The starting design was a 65-residue, three-helix minibinder set against an Activator of Hsp90 ATPase homologue 1/2-like C-terminal domain-containing protein from Thermotogae.

Target sequence: MPLSNDEMEFHERFKAPVDVVWKTFYNPNGWDPWFTDGMKIYEDSGEIYFRWFRLTDGQVVTDTGRIVSVIHKRLFSFWWYEYEDGYRSFVEMTFQPTDEEETIVTVRDRTFVKDEGELHIRYGCAYGWGQMLLLAKAYIEKGLILI

Starting binder: PPRQLSEEERRRVRRFLFEVLPRILARLSEEEAERLVAETDEAWRERIEDPDIILRFIERVKRRF

Co-folded model of the target and the binder:
Amino acid sequence: MPLSNDEMEFHERFKAPVDVVWKTFYNPNGWDPWFTDGMKIYEDSGEIYFRWFRLTDGQVVTDTGRIVSVIHKRLFSFWWYEYEDGYRSFVEMTFQPTDEEETIVTVRDRTFVKDEGELHIRYGCAYGWGQMLLLAKAYIEKGLILI
Amino acid sequence: PPRQLSEEERRRVRRFLFEVLPRILARLSEEEAERLVAETDEAWRERIEDPDIILRFIERVKRRF
């Protein structure tokens, strides 16, 4: 059975200027505190360090990533999700101002899965980005930290 | 304006999003998983300003599975 389309796409509208939305997603502390608990983005080296809220038996879940492209207030793309000698996932976030107080963010995700037995990994990533966008919306628009 | 969640309520949300729901999705058919993801997105998107509805949705999903 052939694998399905490996690219997934999510859109979210933010009632905020693109400058505010951009800085919420691209800054040295990443997605803290609304989605992560210790993330770092190092623009000079291209390194990203993820520290998730996910805890299992007191174990902090971490990962790494690597910046691919940054176009100020327009595009942030990176690899993440360590797997063997590389990464499973390529993520591209685009930021489109549609009004002085409105921005559309699109997340495109391609997550490698070895076979149909690993499809749950792709669905997990897809669901995760949808959750991220919603949590960001709560934070940006309402000042709410839901996690 | 929406009420803030207590620390305990935030822990419940974190556990649901990062532990409970992924395990449920991993055991569902593609069609069932797509439906559950859509239900979750709708519940949260339309009700983000009312945390009590979000917390009740979490409990409903947990009872179903």

All structures and outcomes described here were computed, and none was checked by experiment.

The binder gathered around the target's hydrophobic tail, L144 to I147, with its opening loop and parts of all three helices. Helix 1 also reached the target loops bearing F35 and F53. Helices 1 and 2 lay along the helical stretch of the target that includes Y123, Y127, L134 and A138, and binder R45 formed a salt bridge with target E12. Each round mutated the parent, meaning the best design up to that point, and was judged against it.

## Round 1: E30S

Binder E30, in helix 2, lay against target Y123 and hydrogen-bonded to it. The binder bearing E30S was predicted to perform like the parent. Serine made no lasting contact with the target, which suggested that the original hydrogen bond was worth little, as is common where water competes for polar groups. The parent kept E30.

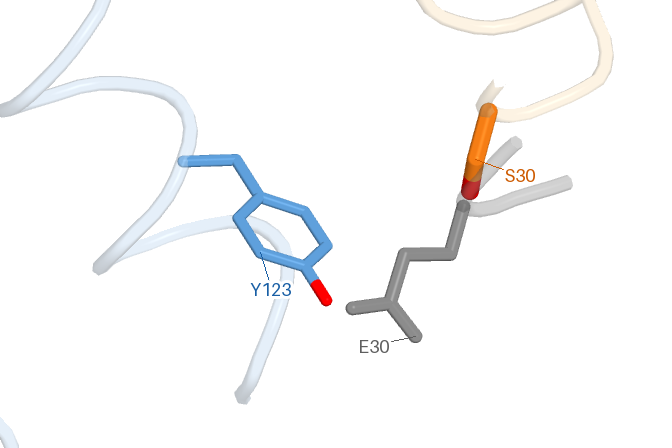
E30S beside target Y123, with the old side chain in gray, the new one in orange and target residues in blue. Only one of the repeated predictions is pictured each time, with dashes for its possible hydrogen bonds; the discussion ignores those that don't recur across predictions.

## Round 2: F18G

F18G removed a helix 1 ring that sat among target F35, F53, R54 and I147. Predicted affinity for the target was reduced, and the mutation was dropped. The variant could not be placed reliably on the target. Glycine probably left this largely hydrophobic patch unfilled, and its flexibility may also have loosened the helix.

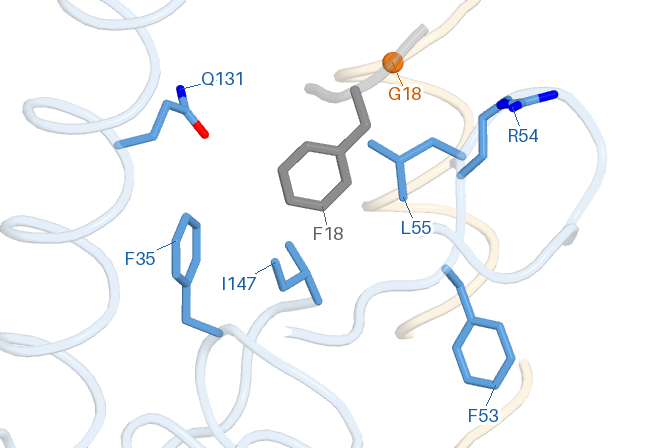
F18G with target F35, F53, R54, L55, Q131 and I147.

## Round 3: V13L

V13L enlarged a helix 1 side chain that rested on target I147. In silico, the variant's affinity declined relative to the parent, so valine stayed. No dependable bound structure emerged. Since leucine is also hydrophobic, the likely difficulty was its size or shape so close to the target's tail.

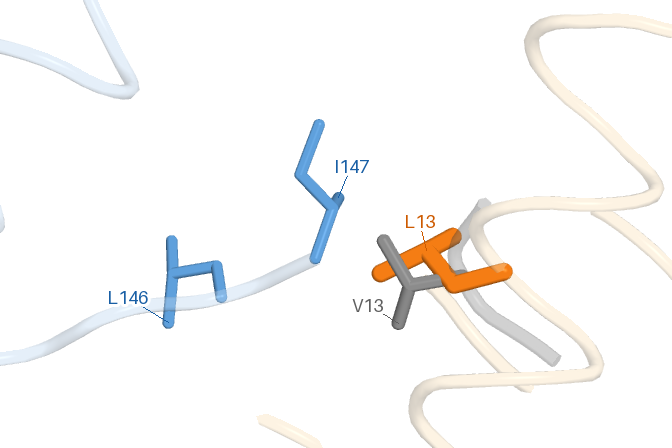
V13L next to target L146 and I147.

## Round 4: V13M/R14E

This pair changed neighbours in helix 1: V13, which touched target I147, and R14, which lay against target F53 and I147. With V13M/R14E, modelled binding weakened sharply, and neither mutation was kept. The binding geometry was uncertain. Methionine may have crowded the tail, while glutamate shortened position 14 and reversed its charge near the end of the target chain, but their effects could not be separated.

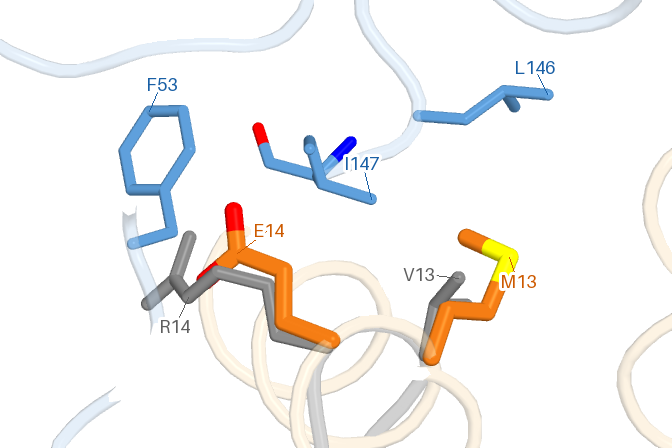
V13M/R14E laid onto the parent's pose, with target F53, L146 and I147.

## Round 5: Q4K

Q4, in the binder's opening loop, hydrogen-bonded to the backbone of target G143. With Q4K in place, the binder was expected to hold the target less well, and glutamine was retained. The prediction did not settle on a trustworthy complex. The glutamine amide plausibly pinned the loop beside the target's tail in a way that the longer, charged lysine could not reproduce.

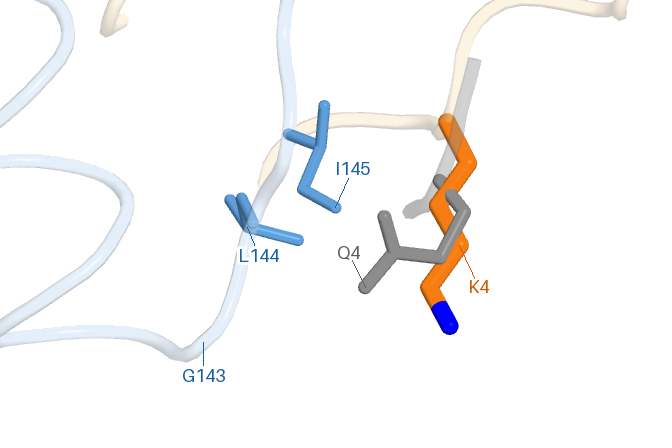
Q4K near target G143, L144 and I145.

## Round 6: R15E

R15E reversed the charge of a helix 1 residue that had no stable contact with the target. Computed binding went up against the parent. E15 now lay against target T56, while binder V37 lost its contact with target Y127. Glutamate may have fitted the T56 loop better, or eased repulsion in an arginine-rich stretch of the binder. This variant became the parent.

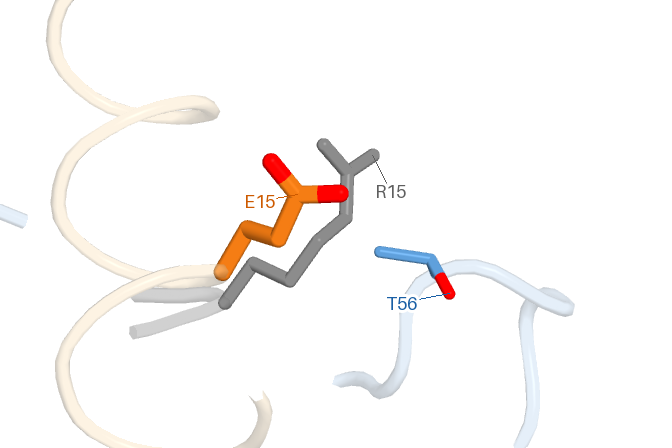
R15E beside target T56.

## Round 7: E19Q/L25W

Both mutations fell in helix 1. In the new parent, E19 rested on target L55 and T56 and hydrogen-bonded to the backbone and side chain of T56, while L25 touched target Y127. The binder bearing E19Q/L25W underperformed the parent in the predictions and was set aside.

Q19 kept the L55 contact and the bond to the T56 side chain but lost the backbone bond. W25 reached target Y123 as well as Y127. Elsewhere, binder R14 and E15 met target L55, E15 left T56, and binder E30 gained a hydrogen bond to Y123. A looser hold on T56 may have outweighed the additions, though the bulky tryptophan could also have cost something.

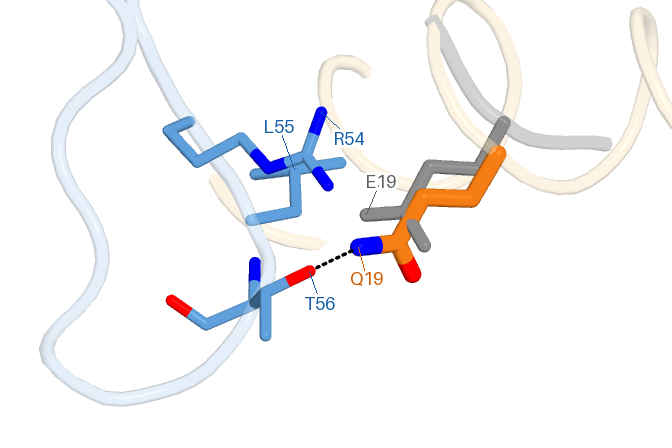
E19Q with target R54, L55 and T56.

## Round 8: E19D

E19D kept the charge but shortened the binder side chain that engaged target L55 and T56. Modelled affinity was reduced, and E19 stayed. Aspartate still hydrogen-bonded to T56 but lost the backbone bond and the packing against both loop residues, while binder V37 returned to target Y127. Negative charge alone appeared insufficient without glutamate's reach.

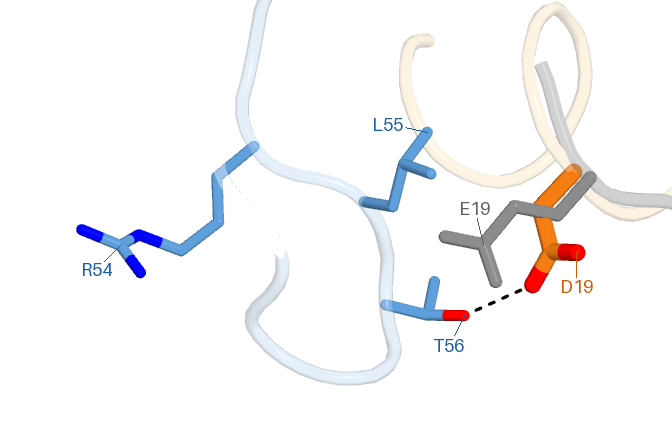
E19D alongside target R54, L55 and T56.

## Round 9: V20I/W44L

Binder V20, in helix 1, made no persistent target contact, and W44, in helix 2, touched target L146. In silico, the affinity of the V20I/W44L variant improved over the parent, and both mutations were carried forward.

I20 remained off the interface, while L44 sat on target L134. Binder D41 also met L134 and V37 regained target Y127, although binder I54 lost target L146. The smaller leucine may have let helix 2 settle along the target helix, and isoleucine may have altered the binder's internal packing. Neither was tried alone, so the gain belonged to the pair.

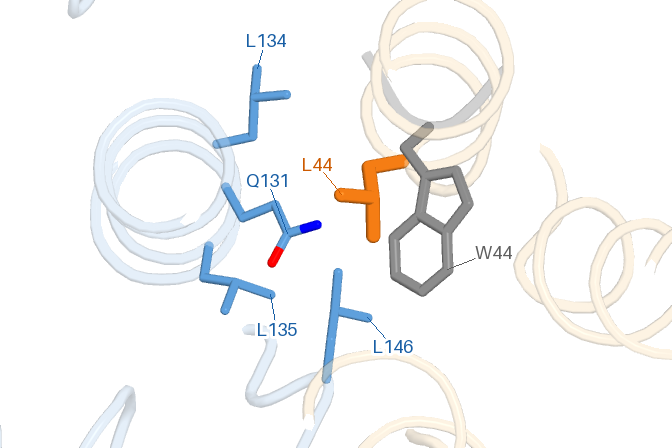
W44L with target Q131, L134, L135 and L146.

## Round 10: R10W

Binder R10, early in helix 1, stretched along target I145, L146 and I147. With R10W, predicted binding weakened greatly, and the parent stood. There was no reliable bound arrangement to inspect. Arginine offers a slender, flexible chain with a charged tip, and a rigid, neutral indole probably could not follow the tail in the same way.

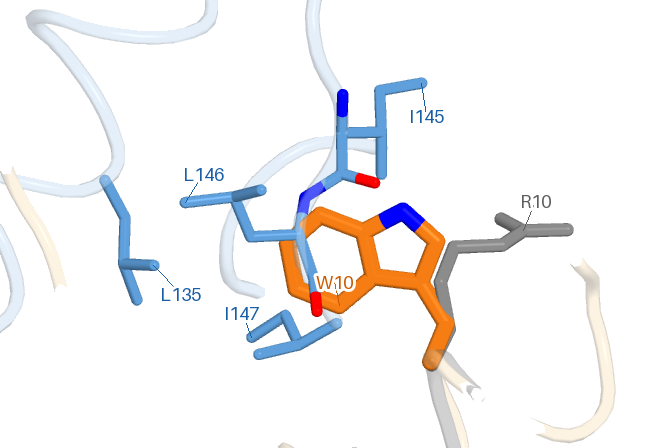
R10W laid onto the parent's pose, with target L135, I145, L146 and I147.

## Round 11: L5I/R10M

L5, in the binder's opening loop, touched target L146, and R10 ran along target I145 to I147. With L5I/R10M in place, the binder was expected to bind far worse, and both were discarded. Its position on the target was unresolved. Methionine is flexible but uncharged, so this result and R10W together hinted that arginine's charged tip mattered. Isoleucine's branching near the backbone could also have disturbed the loop.

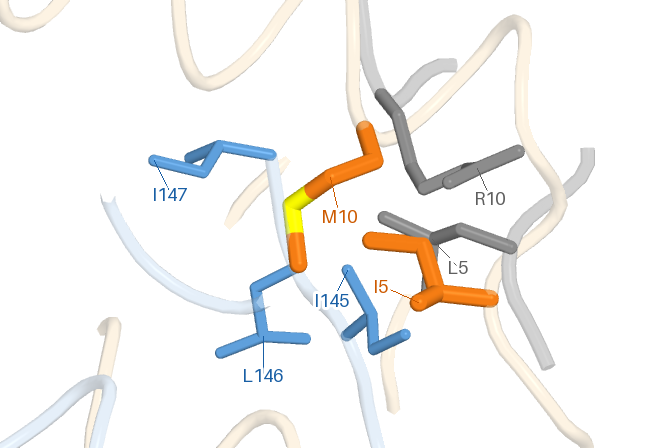
L5I/R10M laid onto the parent's pose, with target I145, L146 and I147.

## Round 12: E19A/L25H

This helix 1 pair replaced E19, which held target L55 and T56, and L25, which leaned on target Y127. Computed binding fell far below the parent's, and the pair was rejected. Neither new residue kept a steady hold on the target, the binder shifted, and its D41 came away from target L134. Releasing separate points along one helix probably let it slide, though each mutation's share was unknown.

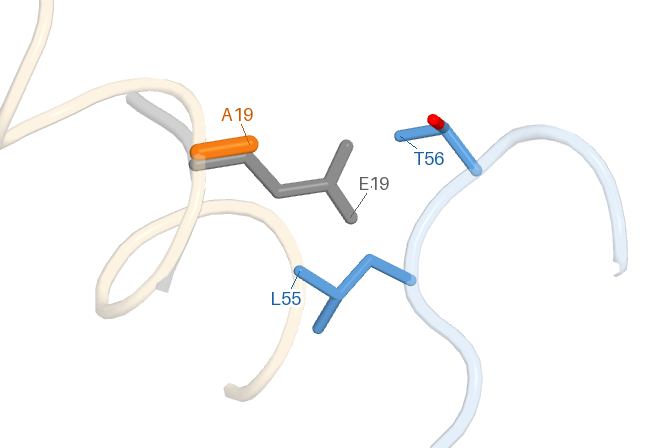
E19A near target L55 and T56.

## Round 13: E19T

E19T put a short, hydroxyl-bearing residue in place of the binder glutamate that engaged target L55 and T56. The binder bearing it was predicted to underperform the parent, which was retained. T19 made no lasting target contact. Threonine can form hydrogen bonds, but it was probably too short to make them here, and it is also less suited to a helix.

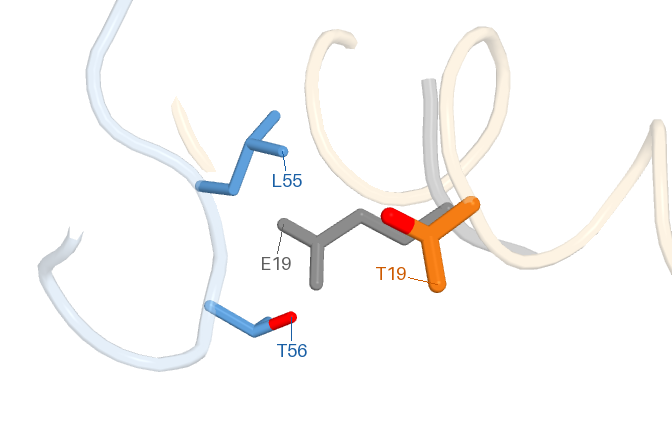
E19T with target L55 and T56.

## Round 14: E15H/E34V

Binder E15, in helix 1, rested on target T56, whereas E34, in helix 2, only grazed target Y127. Predicted affinity after E15H/E34V was reduced, so both glutamates stayed. H15 still touched T56, and V34 had no stable target contact. These small contact changes did not explain the decline. Lost negative charge or lower helix stability may have contributed, at either position.

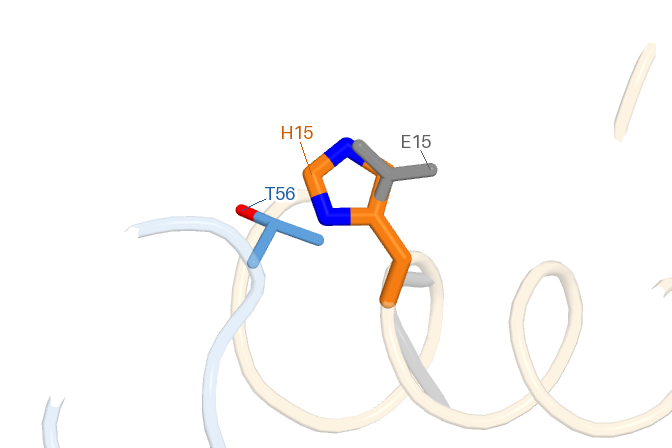
E15H beside target T56.

## Round 15: R14Y

R14Y placed an aromatic ring in helix 1 where arginine had spanned target F53 and I147. In silico, affinity declined steeply relative to the parent, and R14 was kept. The modelled complex was too uncertain to interpret. As with the earlier pair containing R14E, the result was consistent with a need for a long, flexible, positive side chain, despite the hydrophobic neighbours.

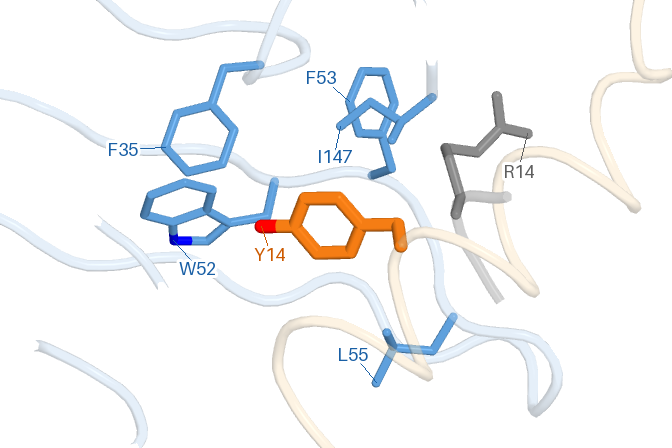
R14Y among target F35, W52, F53, L55 and I147.

## Round 16: E19T/L21V

This round changed binder E19, on target L55 and T56, together with its helix 1 neighbour L21, which only brushed target Q131 in the parent. With E19T/L21V, modelled binding weakened severely, and the variant was dropped. T19 made glancing contact with L55, and V21 sat against target Y127. Because E19T alone had cost less on the same parent, L21V probably added to the loss despite its new contact, perhaps through poorer helix formation or internal packing.

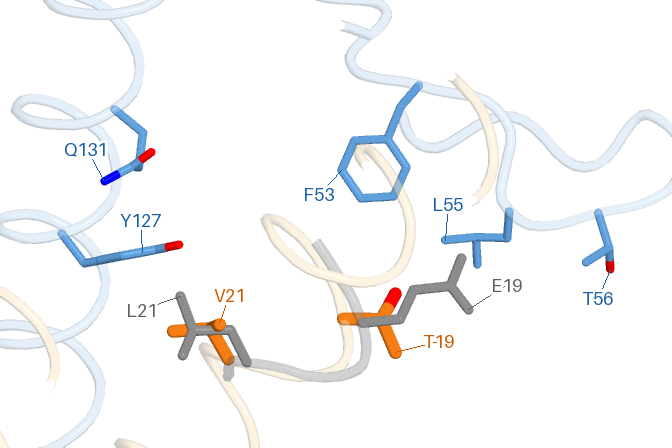
E19T/L21V with target F53, L55, T56, Y127 and Q131.

## Round 17: R47A

R47A trimmed a helix 2 arginine that had no regular contact with the target. With it in place, the binder was expected to bind far better, and the mutation was adopted. A47 tucked against target L146, while binder I48 gained contact with target K137 and binder P51 with target L144. The small, helix-favoring alanine probably allowed a closer fit to the hydrophobic tail. Binder R45 also came near the like-charged K137, apparently a tolerable cost.

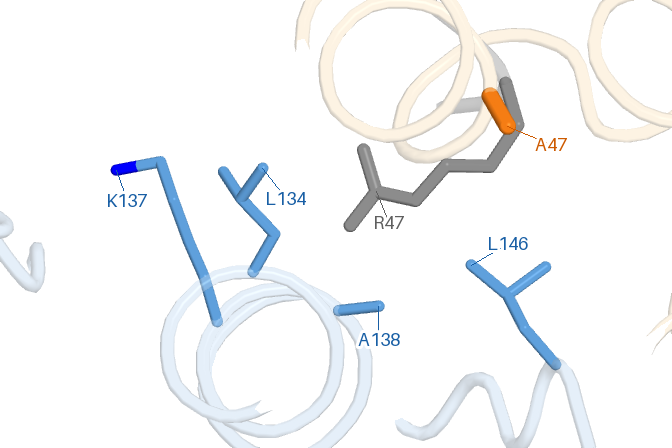
R47A with target L134, K137, A138 and L146.

## The final design

The best design carried R15E/V20I/W44L/R47A. It was predicted to bind far better than the starting design, and its interface was modelled with confidence.

Final binder: PPRQLSEEERRRVREFLFEILPRILARLSEEEAERLVAETDEALREAIEDPDIILRFIERVKRRF

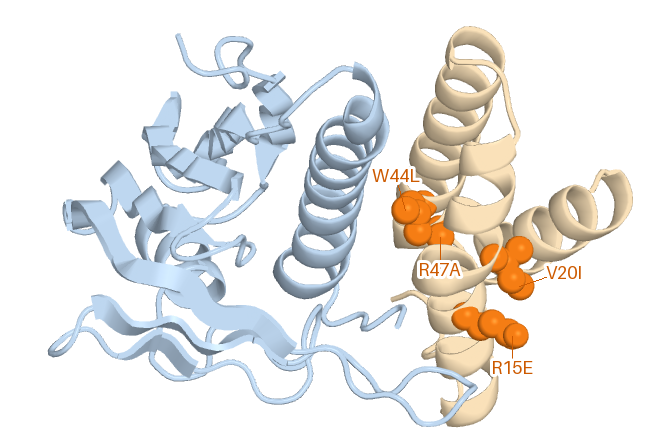
The whole final complex, with the target in pale blue, the binder in pale orange and side chains that differ from the start as orange spheres.

## What the target wanted from a binder

The predictions favored a close fit around the target's tail. On the binder, that meant glutamine at 4 for the backbone of target G143, a compact valine at 13, arginines at 10 and 14, and a small alanine at 47 against target L146. Binder F18 supplied hydrophobic bulk between target F35 and I147. At the target's L55 and T56 loop, glutamate at binder position 19 appeared to combine the necessary reach and hydrogen bonding, and glutamate was preferred to arginine at 15.

Along the target helix, the favored design used L25 and V37 against target Y127, and D41 and L44 against target L134, although L44 was assessed only together with I20. Binder R45 and E49 formed salt bridges with target E12 and K142, respectively, but were never varied. Position 30 tolerated serine.

The predictions argued against aromatic replacements at binder positions 10 and 14, lysine at 4, leucine at 13, glycine at 18 and shorter side chains at 19. Changes to L5, L21, L25 and E34 were disfavored only in pairs, so the case for preserving those residues was less certain.